# Nanobody substitutions against a thioredoxin domain-containing protein

The target is a thioredoxin domain-containing protein from Gammaproteobacteria.

Target sequence: MLNEYLFMLMLISAWPAPAEVTNHQVISAVTSEQTQPLSQTDAMIRLKLLNDPLSPVVGAEQPELKIVSFVNYDCIHCKRLDTSLERLLKAYPQIAITYKLISWGPEASTAATRRALSVWIEQPEKFHAFHHALMSDSGMDNGLRIYSALHAAGISLSTYPLNTQNIIEVNKELMRRLHFTGTPTTIIGDSVLTGEVTYEVLEEAVNTALAAAKDEKHLAILTK

Starting nanobody, numbered sequentially along the chain: QVQLVESGGALVQPGGSLRLSCAASGFTGLVYSMRWYRQAPGKEREWVAGIILLLRQISYEDSVEGRFTISRDDARNTVYLQMNSLKPEDTAVYYCAAAIQLGSRVPRTYWGQGTQVTVSS

Modelled complex:
């Protein structure tokens, strides 16, 4: 149940082309042997995946490669994968990761996700540390989990829980539309990686995607 | 360079009113949120009210709800805090903060220098 007006407004208001942002381009950039290619009609949704100001981004300011990670804070496989994603961010300063944060409950998990989105919207520079603290948490539940993560992230000013539930619902609908059945799900270039994969699998996908991006840039220079 | 400039702080009697303003300038970008904080002497800075532009939400800290009203100038990038029924415990330096994405950069929080509000007879 996608609200197209809300999605179009978010997509239009989000990102770096300040002048002419109303033209959606069909992007067929995410395909892999491990996943079904997205249809042409889903290409607009894929563009939204990469340029949504409501979704946290960590990494390069002008990335050569944008990774999309669907994760939730109660998923043990998401937590283990996050260790590899952190290693990837350190090894590849040219990449950025967009986190599509998910929760299907319980309420403690949903509250953590809503708070992470509030941190992004109010103090975006603190998001990465807050996210890391939640992913590193060994299972404390309820308000102590959120309090501990705020402390670990050095968030000394209160961040009020915003009504960010709509963002979570949009991310769940995106997963449904893209036929993603669970978390973690990671999009790297043409690869869609389902579940917990090794660092080496992530790195191979990154190197393949970076090589493809370099070829597109080279062709663009030649045609100017 | 981003500039946030607060104004409107003054000395006022209990029960009085003030309107603070915060003007954001010196940039091209997307403003995610604009918020008011305050810091009383010897206390930690606390959140007072916020306009979250990306979510079209306005919210208030419990002790000021019903007395304070945050609003935005339609000309953009200026927010106001209308403070009514002021009490001595509202005495503080009031700070404006904004989360702003400059061009295609990762967004960051910016702060003003503060404006003093004193409620005393």

All structures and effects on binding are a model's predictions, not measurements.

## L30I/P107F

Problem: Binder Leu30 rests on target Pro53, and binder Pro107 on target Trp120 and Pro124. How does L30I/P107F affect the bound state?

Solution: It is predicted to be greatly destabilised, so the starting design stays. No reliable pose emerges. Phenylalanine may be too bulky for proline's spot, though either substitution could be responsible.

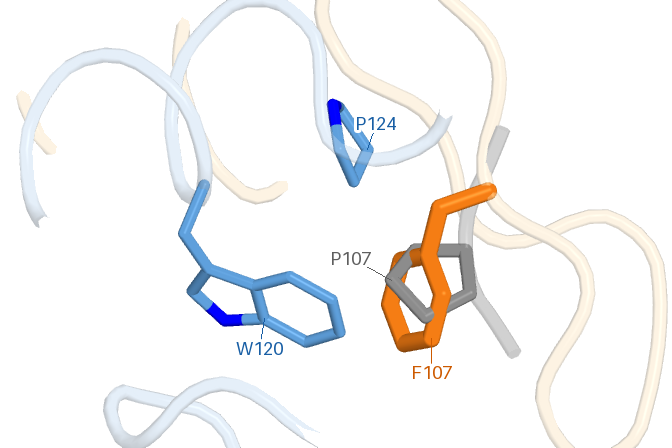
P107F beside target Trp120 and Pro124, with the old side chain gray, the new one orange and target residues blue. Each close-up shows one of several predicted models, with close polar atoms joined by dashes; the discussion ignores those that don't recur across predictions.

## L55Y/R105K

Problem: In CDR2, Leu55 contacts target Ile121, Leu162 and Ile167, while CDR3's Arg105 leans on target Glu61. Is binding diminished in the L55Y/R105K variant?

Solution: Yes, predicted binding falls sharply, and the variant is dropped. The model cannot place it with confidence. Tyrosine's large, polar-tipped ring may fit this aliphatic patch poorly.

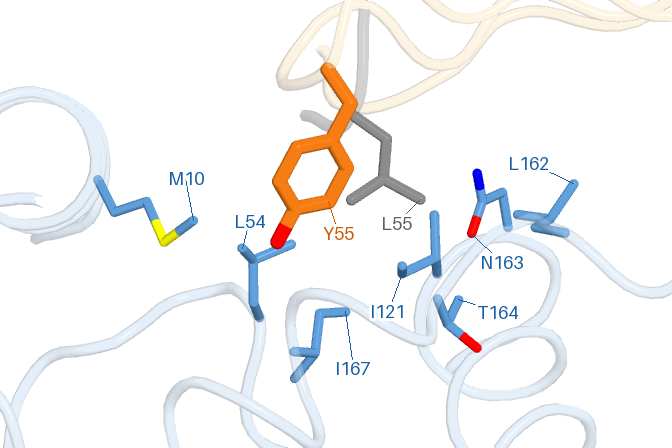
L55Y overlaid near target Ile121, Leu162 and Ile167.

## R35F/L55Y

Problem: Arg35 in CDR1 hydrogen-bonds to the backbone of target Glu122, and binder Leu55 covers the hydrophobic patch. Is binding preserved, improved or reduced following R35F/L55Y?

Solution: Greatly reduced, the model predicts, and the start still leads. Again the pose is uncertain. Suspicion falls on the repeated L55Y, but phenylalanine also cannot supply arginine's hydrogen bond.

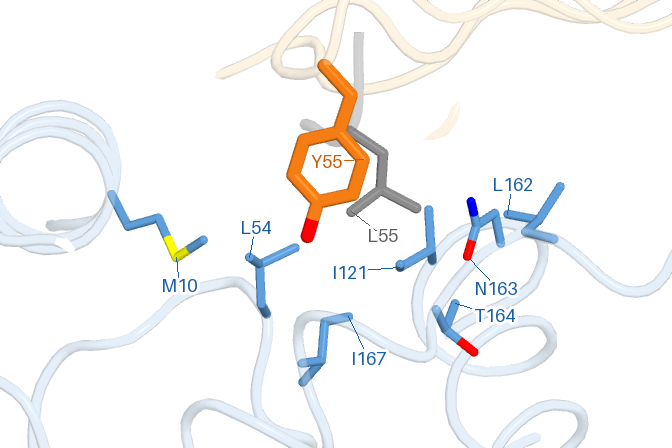
L55Y overlaid among target Leu54, Ile121, Leu162 and Ile167.

## A99T/V106K

Problem: In CDR3, Ala99 touches target Pro124, and Val106 touches target Trp120. Does A99T/V106K leave binding intact?

Solution: Yes, and it improves predicted binding, making this the best design so far. Thr99 keeps the Pro124 contact and hydrogen-bonds to the backbone of target Glu122. Lys106 bonds to the backbone of target Gly59 and lies along target Glu61, bonding to it through its own backbone.

These gains apparently outweigh two losses: binder Ser33's bond to target Ile121, and binder Arg105's packing against Glu61.

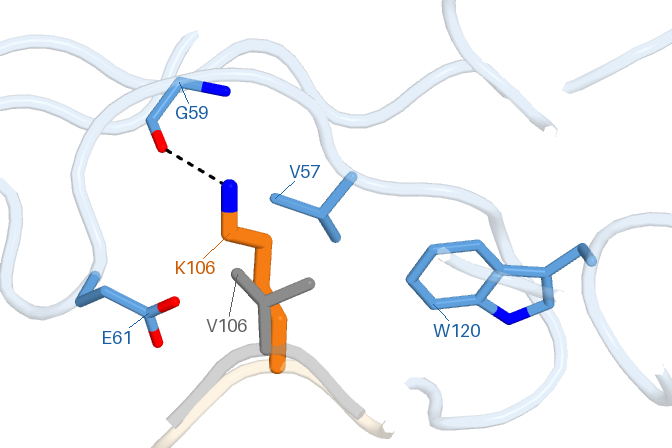
V106K with target Val57, Gly59, Glu61 and Trp120.

## S104L/T109R

Problem: Binder Ser104 only grazes target Glu61 and Gln62, whereas binder Thr109 hydrogen-bonds to target Glu125 and the Glu122 backbone. How would you describe the impact of S104L/T109R on binding?

Solution: Strongly negative in the prediction, so neither substitution is kept. There is no dependable pose. Arginine's charge should suit the glutamates, but its length may not fit where threonine sits.

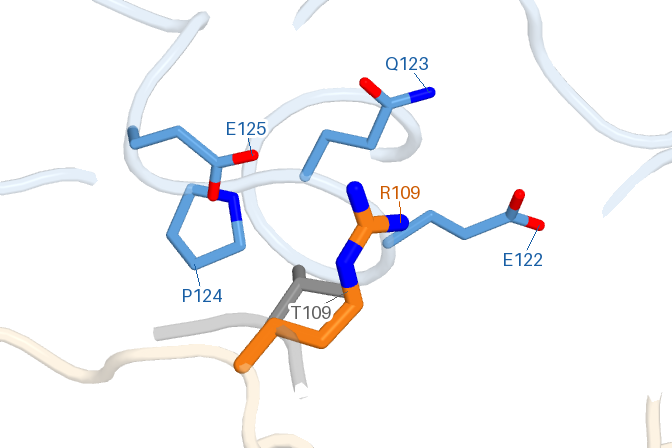
T109R beside target Glu122 through Glu125.

## Q57A/P107L

Problem: Binder Gln57 touches target Leu162 and bonds to the Asn163 backbone. Binder Pro107 sits against target Trp120 and Pro124. In which direction does Q57A/P107L push binding?

Solution: Steeply downward in the model, and the pair is set aside. No convincing complex forms. Alanine has no side-chain hydrogen bonds, and leucine lacks proline's loop-stiffening ring, so either could matter.

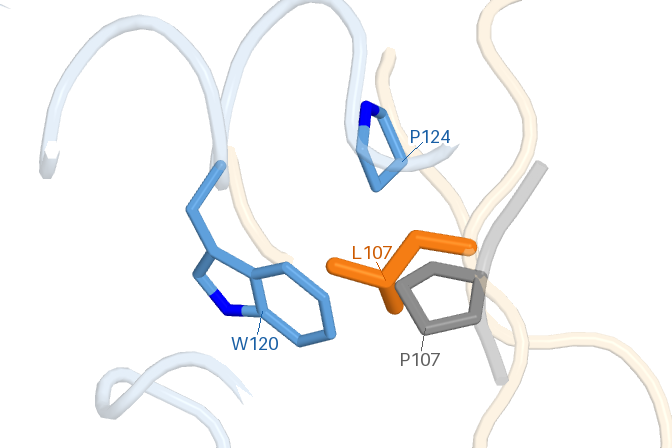
P107L with target Trp120 and Pro124.

## I52Y/Q57E

Problem: In CDR2, Ile52 and Gln57 both contact target Leu162, and Gln57 bonds to target Asn163. What does I52Y/Q57E do to the bound state?

Solution: The modelled complex is stabilised, and this becomes the best design so far. Tyr52 still touches Leu162 and also reaches target Glu122, packing against it and forming a hydrogen bond. Glu57 retains the Asn163 backbone bond. Tyrosine plausibly helps by offering a ring to the leucine and a hydroxyl to the glutamate, though it is not tested alone.

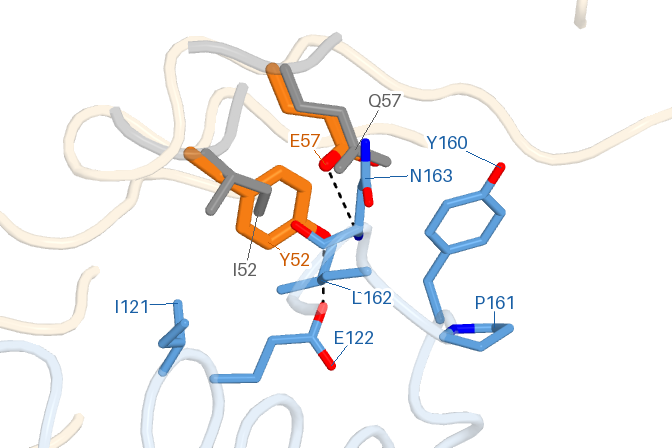
I52Y/Q57E with target Glu122, Leu162 and Asn163.

## S104K/R108D/T109N

Problem: In CDR3, Ser104 brushes target Glu61, Arg108 forms a salt bridge with it, and Thr109 bonds to target Glu122 and Glu125. Does S104K/R108D/T109N diminish binding?

Solution: Yes, computed binding is weaker, and the variant is dropped. Lys104 remains peripheral, Asp108 loses the salt bridge and sits near Glu125, and Asn109 hardly engages. Charge repulsion and lost hydrogen bonds are the likely costs.

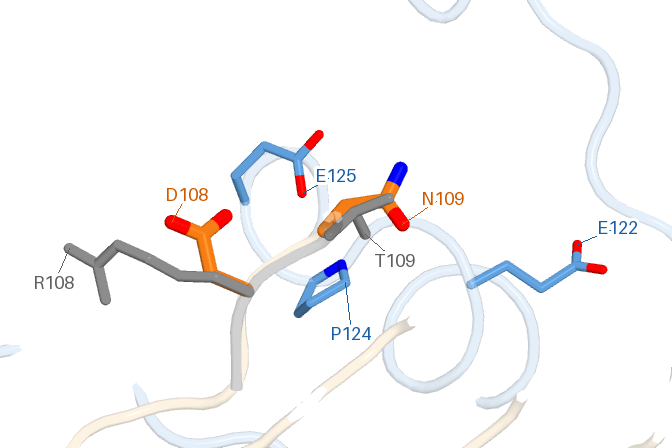
R108D/T109N overlaid near target Glu122, Pro124 and Glu125.

## S33T/L55K

Problem: Ser33 in CDR1 now just skims target Ile121, while binder Leu55 nestles against target Ile121 and Leu162. Does S33T/L55K preserve, improve or reduce binding?

Solution: It greatly reduces predicted binding and is not carried forward. Thr33 makes only glancing contacts, and Lys55 leaves the patch to graze target Ile12 and Asn166. Binder Tyr52 and Thr99 pick up Ile121, but Tyr52 loses its hold on target Glu122. The hydrophobic patch probably disfavors a charged side chain.

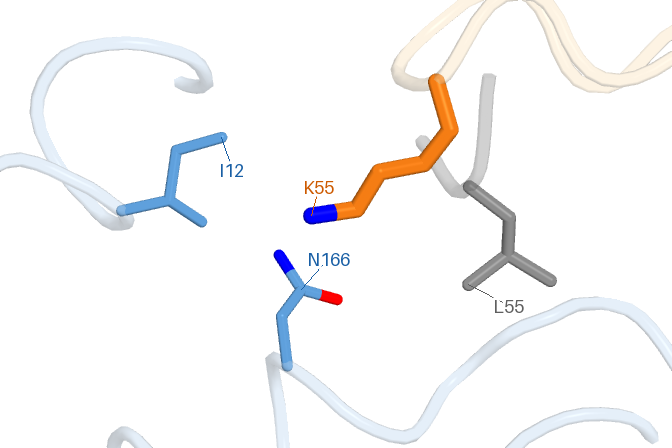
L55K overlaid with target Ile12 and Asn166.

## L55I/T109I

Problem: Binder Leu55 covers target Ile121 and Leu162, and binder Thr109 bonds to target Glu122 and Glu125. Does L55I/T109I leave binding intact?

Solution: Yes, predicted binding is essentially untouched, and the best design so far stays. Ile55 keeps leucine's partners. Ile109 retains only the bond from its own backbone to Glu125 but touches target Gln123, and binder Tyr32 gains contact with target Trp120. The extra packing may offset the missing hydroxyl.

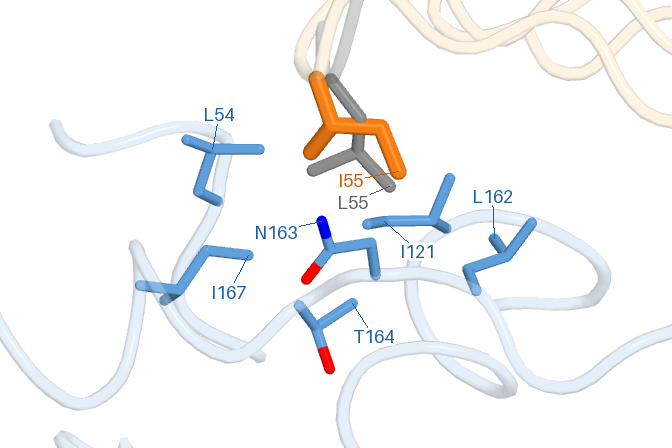
L55I overlaid near target Ile121, Leu162 and Ile167.

## T99K/K106H

Problem: Binder Thr99 engages target Glu122 and Pro124, while binder Lys106 holds target Gly59 and Glu61. What is the impact of T99K/K106H on binding?

Solution: It is expected to be strongly negative, so Thr99 and Lys106 remain. The pose is unresolved. Lysine may crowd a site that accepts alanine and threonine, and histidine may lack the reach for Gly59.

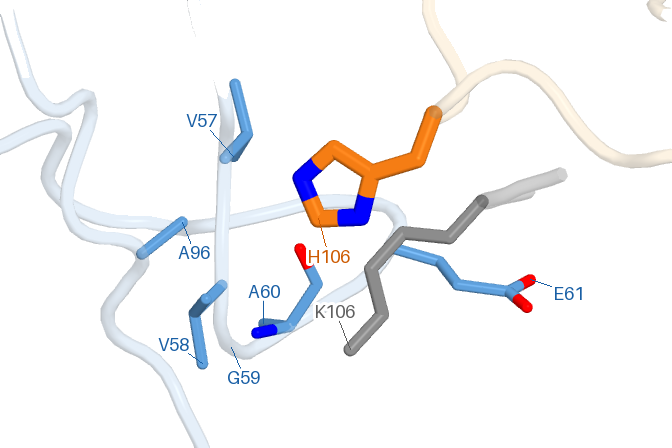
K106H beside target Val57, Gly59 and Glu61.

## Y32F/R105I/P107S

Problem: Binder Tyr32 touches target Pro53 and bonds to its backbone. In CDR3, Arg105 grazes target Glu61, and Pro107 meets target Trp120 and Pro124. Which way does Y32F/R105I/P107S push binding?

Solution: Far downward in the prediction, and all three are discarded. Phe32 keeps the packing without the hydrogen bond, and Ser107 scarcely reaches proline's partners. Binder Tyr37 loses target Leu157, and binder Lys106 loses its backbone bond to Glu61. Ile105 gains target Val57 and Pro63 plus a backbone bond to Glu61, apparently too little to compensate.

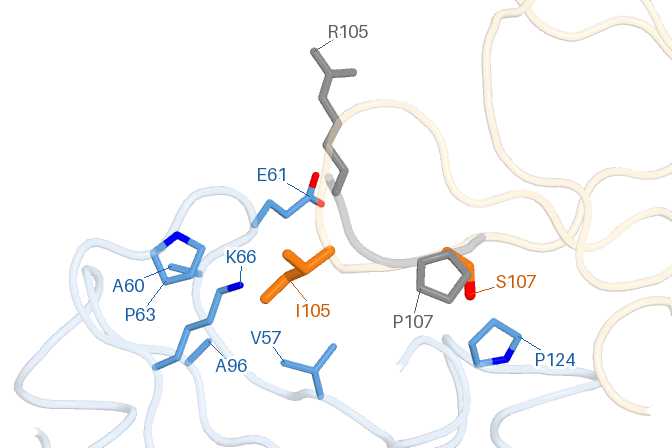
R105I/P107S with target Val57, Glu61, Pro63 and Pro124.

## R105T/R108F/T109S

Problem: In CDR3, Arg105 skims target Glu61, Arg108 pairs with its charge, and Thr109 bonds to target Glu122 and Glu125. How does R105T/R108F/T109S affect the bound state?

Solution: It is predicted to be stabilised, and the variant becomes the best design so far. Thr105 stays peripheral, Phe108 trades the salt bridge for packing against Glu125, and Ser109 keeps the bonds to Glu125 but not Glu122. Binder Tyr32 regains target Trp120, and binder Ser33 its bond to the target's Ile121 backbone. A snugger overall fit may explain the gain, which cannot be assigned to one substitution.

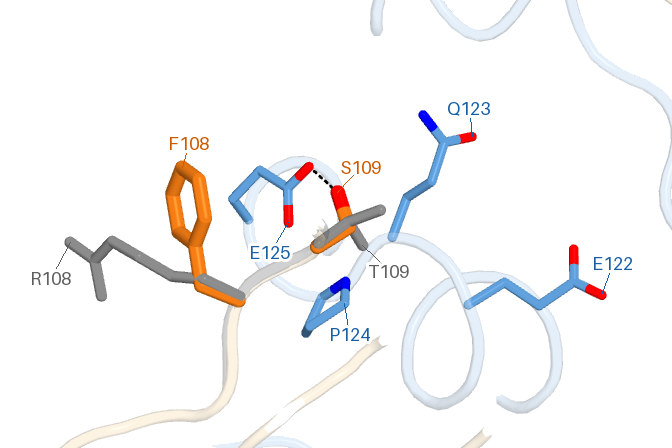
R108F/T109S overlaid beside target Glu122 through Glu125.

## S33L/E57Y

Problem: Binder Ser33 and Glu57 bond to the target backbone at Ile121 and Asn163 respectively, and Glu57 also touches target Leu162. Is binding diminished with S33L/E57Y?

Solution: Yes, severely according to the model, so the pair is dropped. No trustworthy pose results. Bulkier side chains may obstruct the close approach those bonds need.

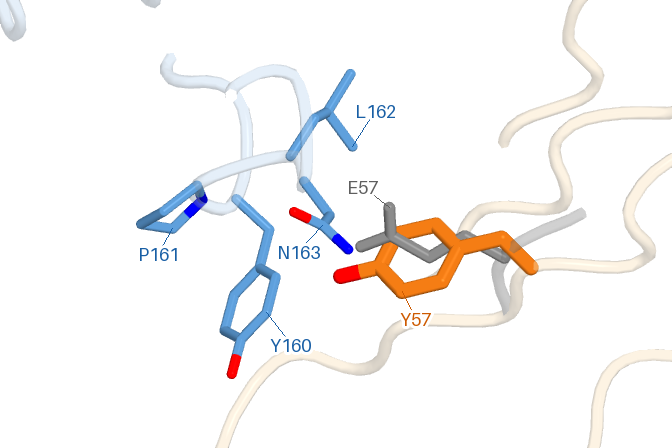
E57Y overlaid near target Tyr160 through Asn163.

## P107L/S109H

Problem: Binder Pro107 rests on target Trp120 and Pro124, and binder Ser109 bonds to target Glu125. Is binding preserved, improved or reduced after P107L/S109H?

Solution: Predicted binding is greatly reduced, and neither substitution is kept. The binder's placement is uncertain. Every variant replacing Pro107 fares badly, suggesting that its compact ring matters, although each carries other changes.

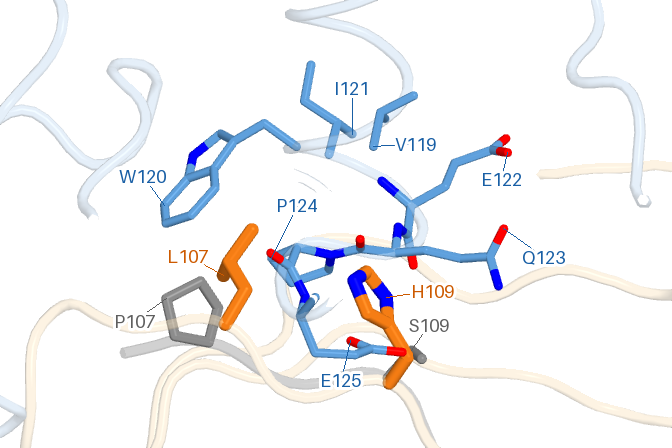
P107L/S109H overlaid with target Trp120, Pro124 and Glu125.

## I52Y/Q57E/A99T/R105T/V106K/R108F/T109S

The best design overall carries these seven substitutions. It ranks far above the start in predicted binding, with a confidently modelled interface.

Its sequence: QVQLVESGGALVQPGGSLRLSCAASGFTGLVYSMRWYRQAPGKEREWVAGIYLLLREISYEDSVEGRFTISRDDARNTVYLQMNSLKPEDTAVYYCAATIQLGSTKPFSYWGQGTQVTVSS

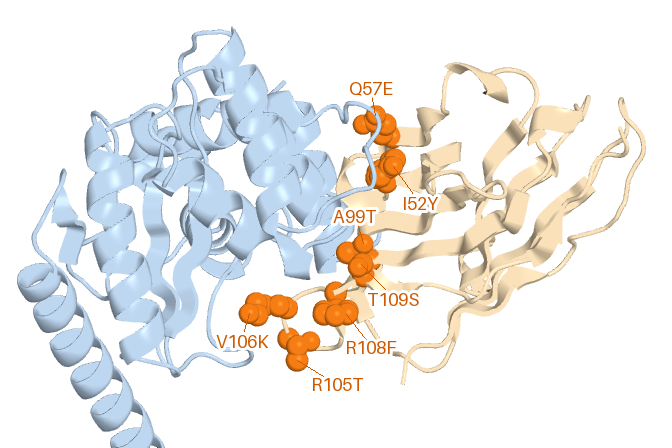
The whole complex, with the target pale blue, the binder pale orange and side chains that differ from the start as orange spheres.

## What this target wants

The predictions favor compact binder residues along target Trp120 through Glu125: serine at 33 and threonine at 99 for backbone hydrogen bonds, and proline at 107 for packing. Position 109 accepts serine or threonine and tolerates isoleucine. Around them, binder Arg35 and Tyr52 bond to target Glu122, and binder Phe108 lies against target Glu125.

Elsewhere, they favor leucine or isoleucine at binder position 55 for target Ile121 and Leu162, glutamine or glutamate at 57 for target Asn163, and lysine at 106 for target Gly59 and Glu61. Binder Leu30, Tyr32 and Leu54 cover target Pro53, while framework residues cover target Leu157 and Tyr160.

Judging from combined substitutions, the predictions argue against replacing binder Pro107, adding bulk at 33 or 99, or placing tyrosine or lysine at 55, aspartate at 108, or arginine or histidine at 109.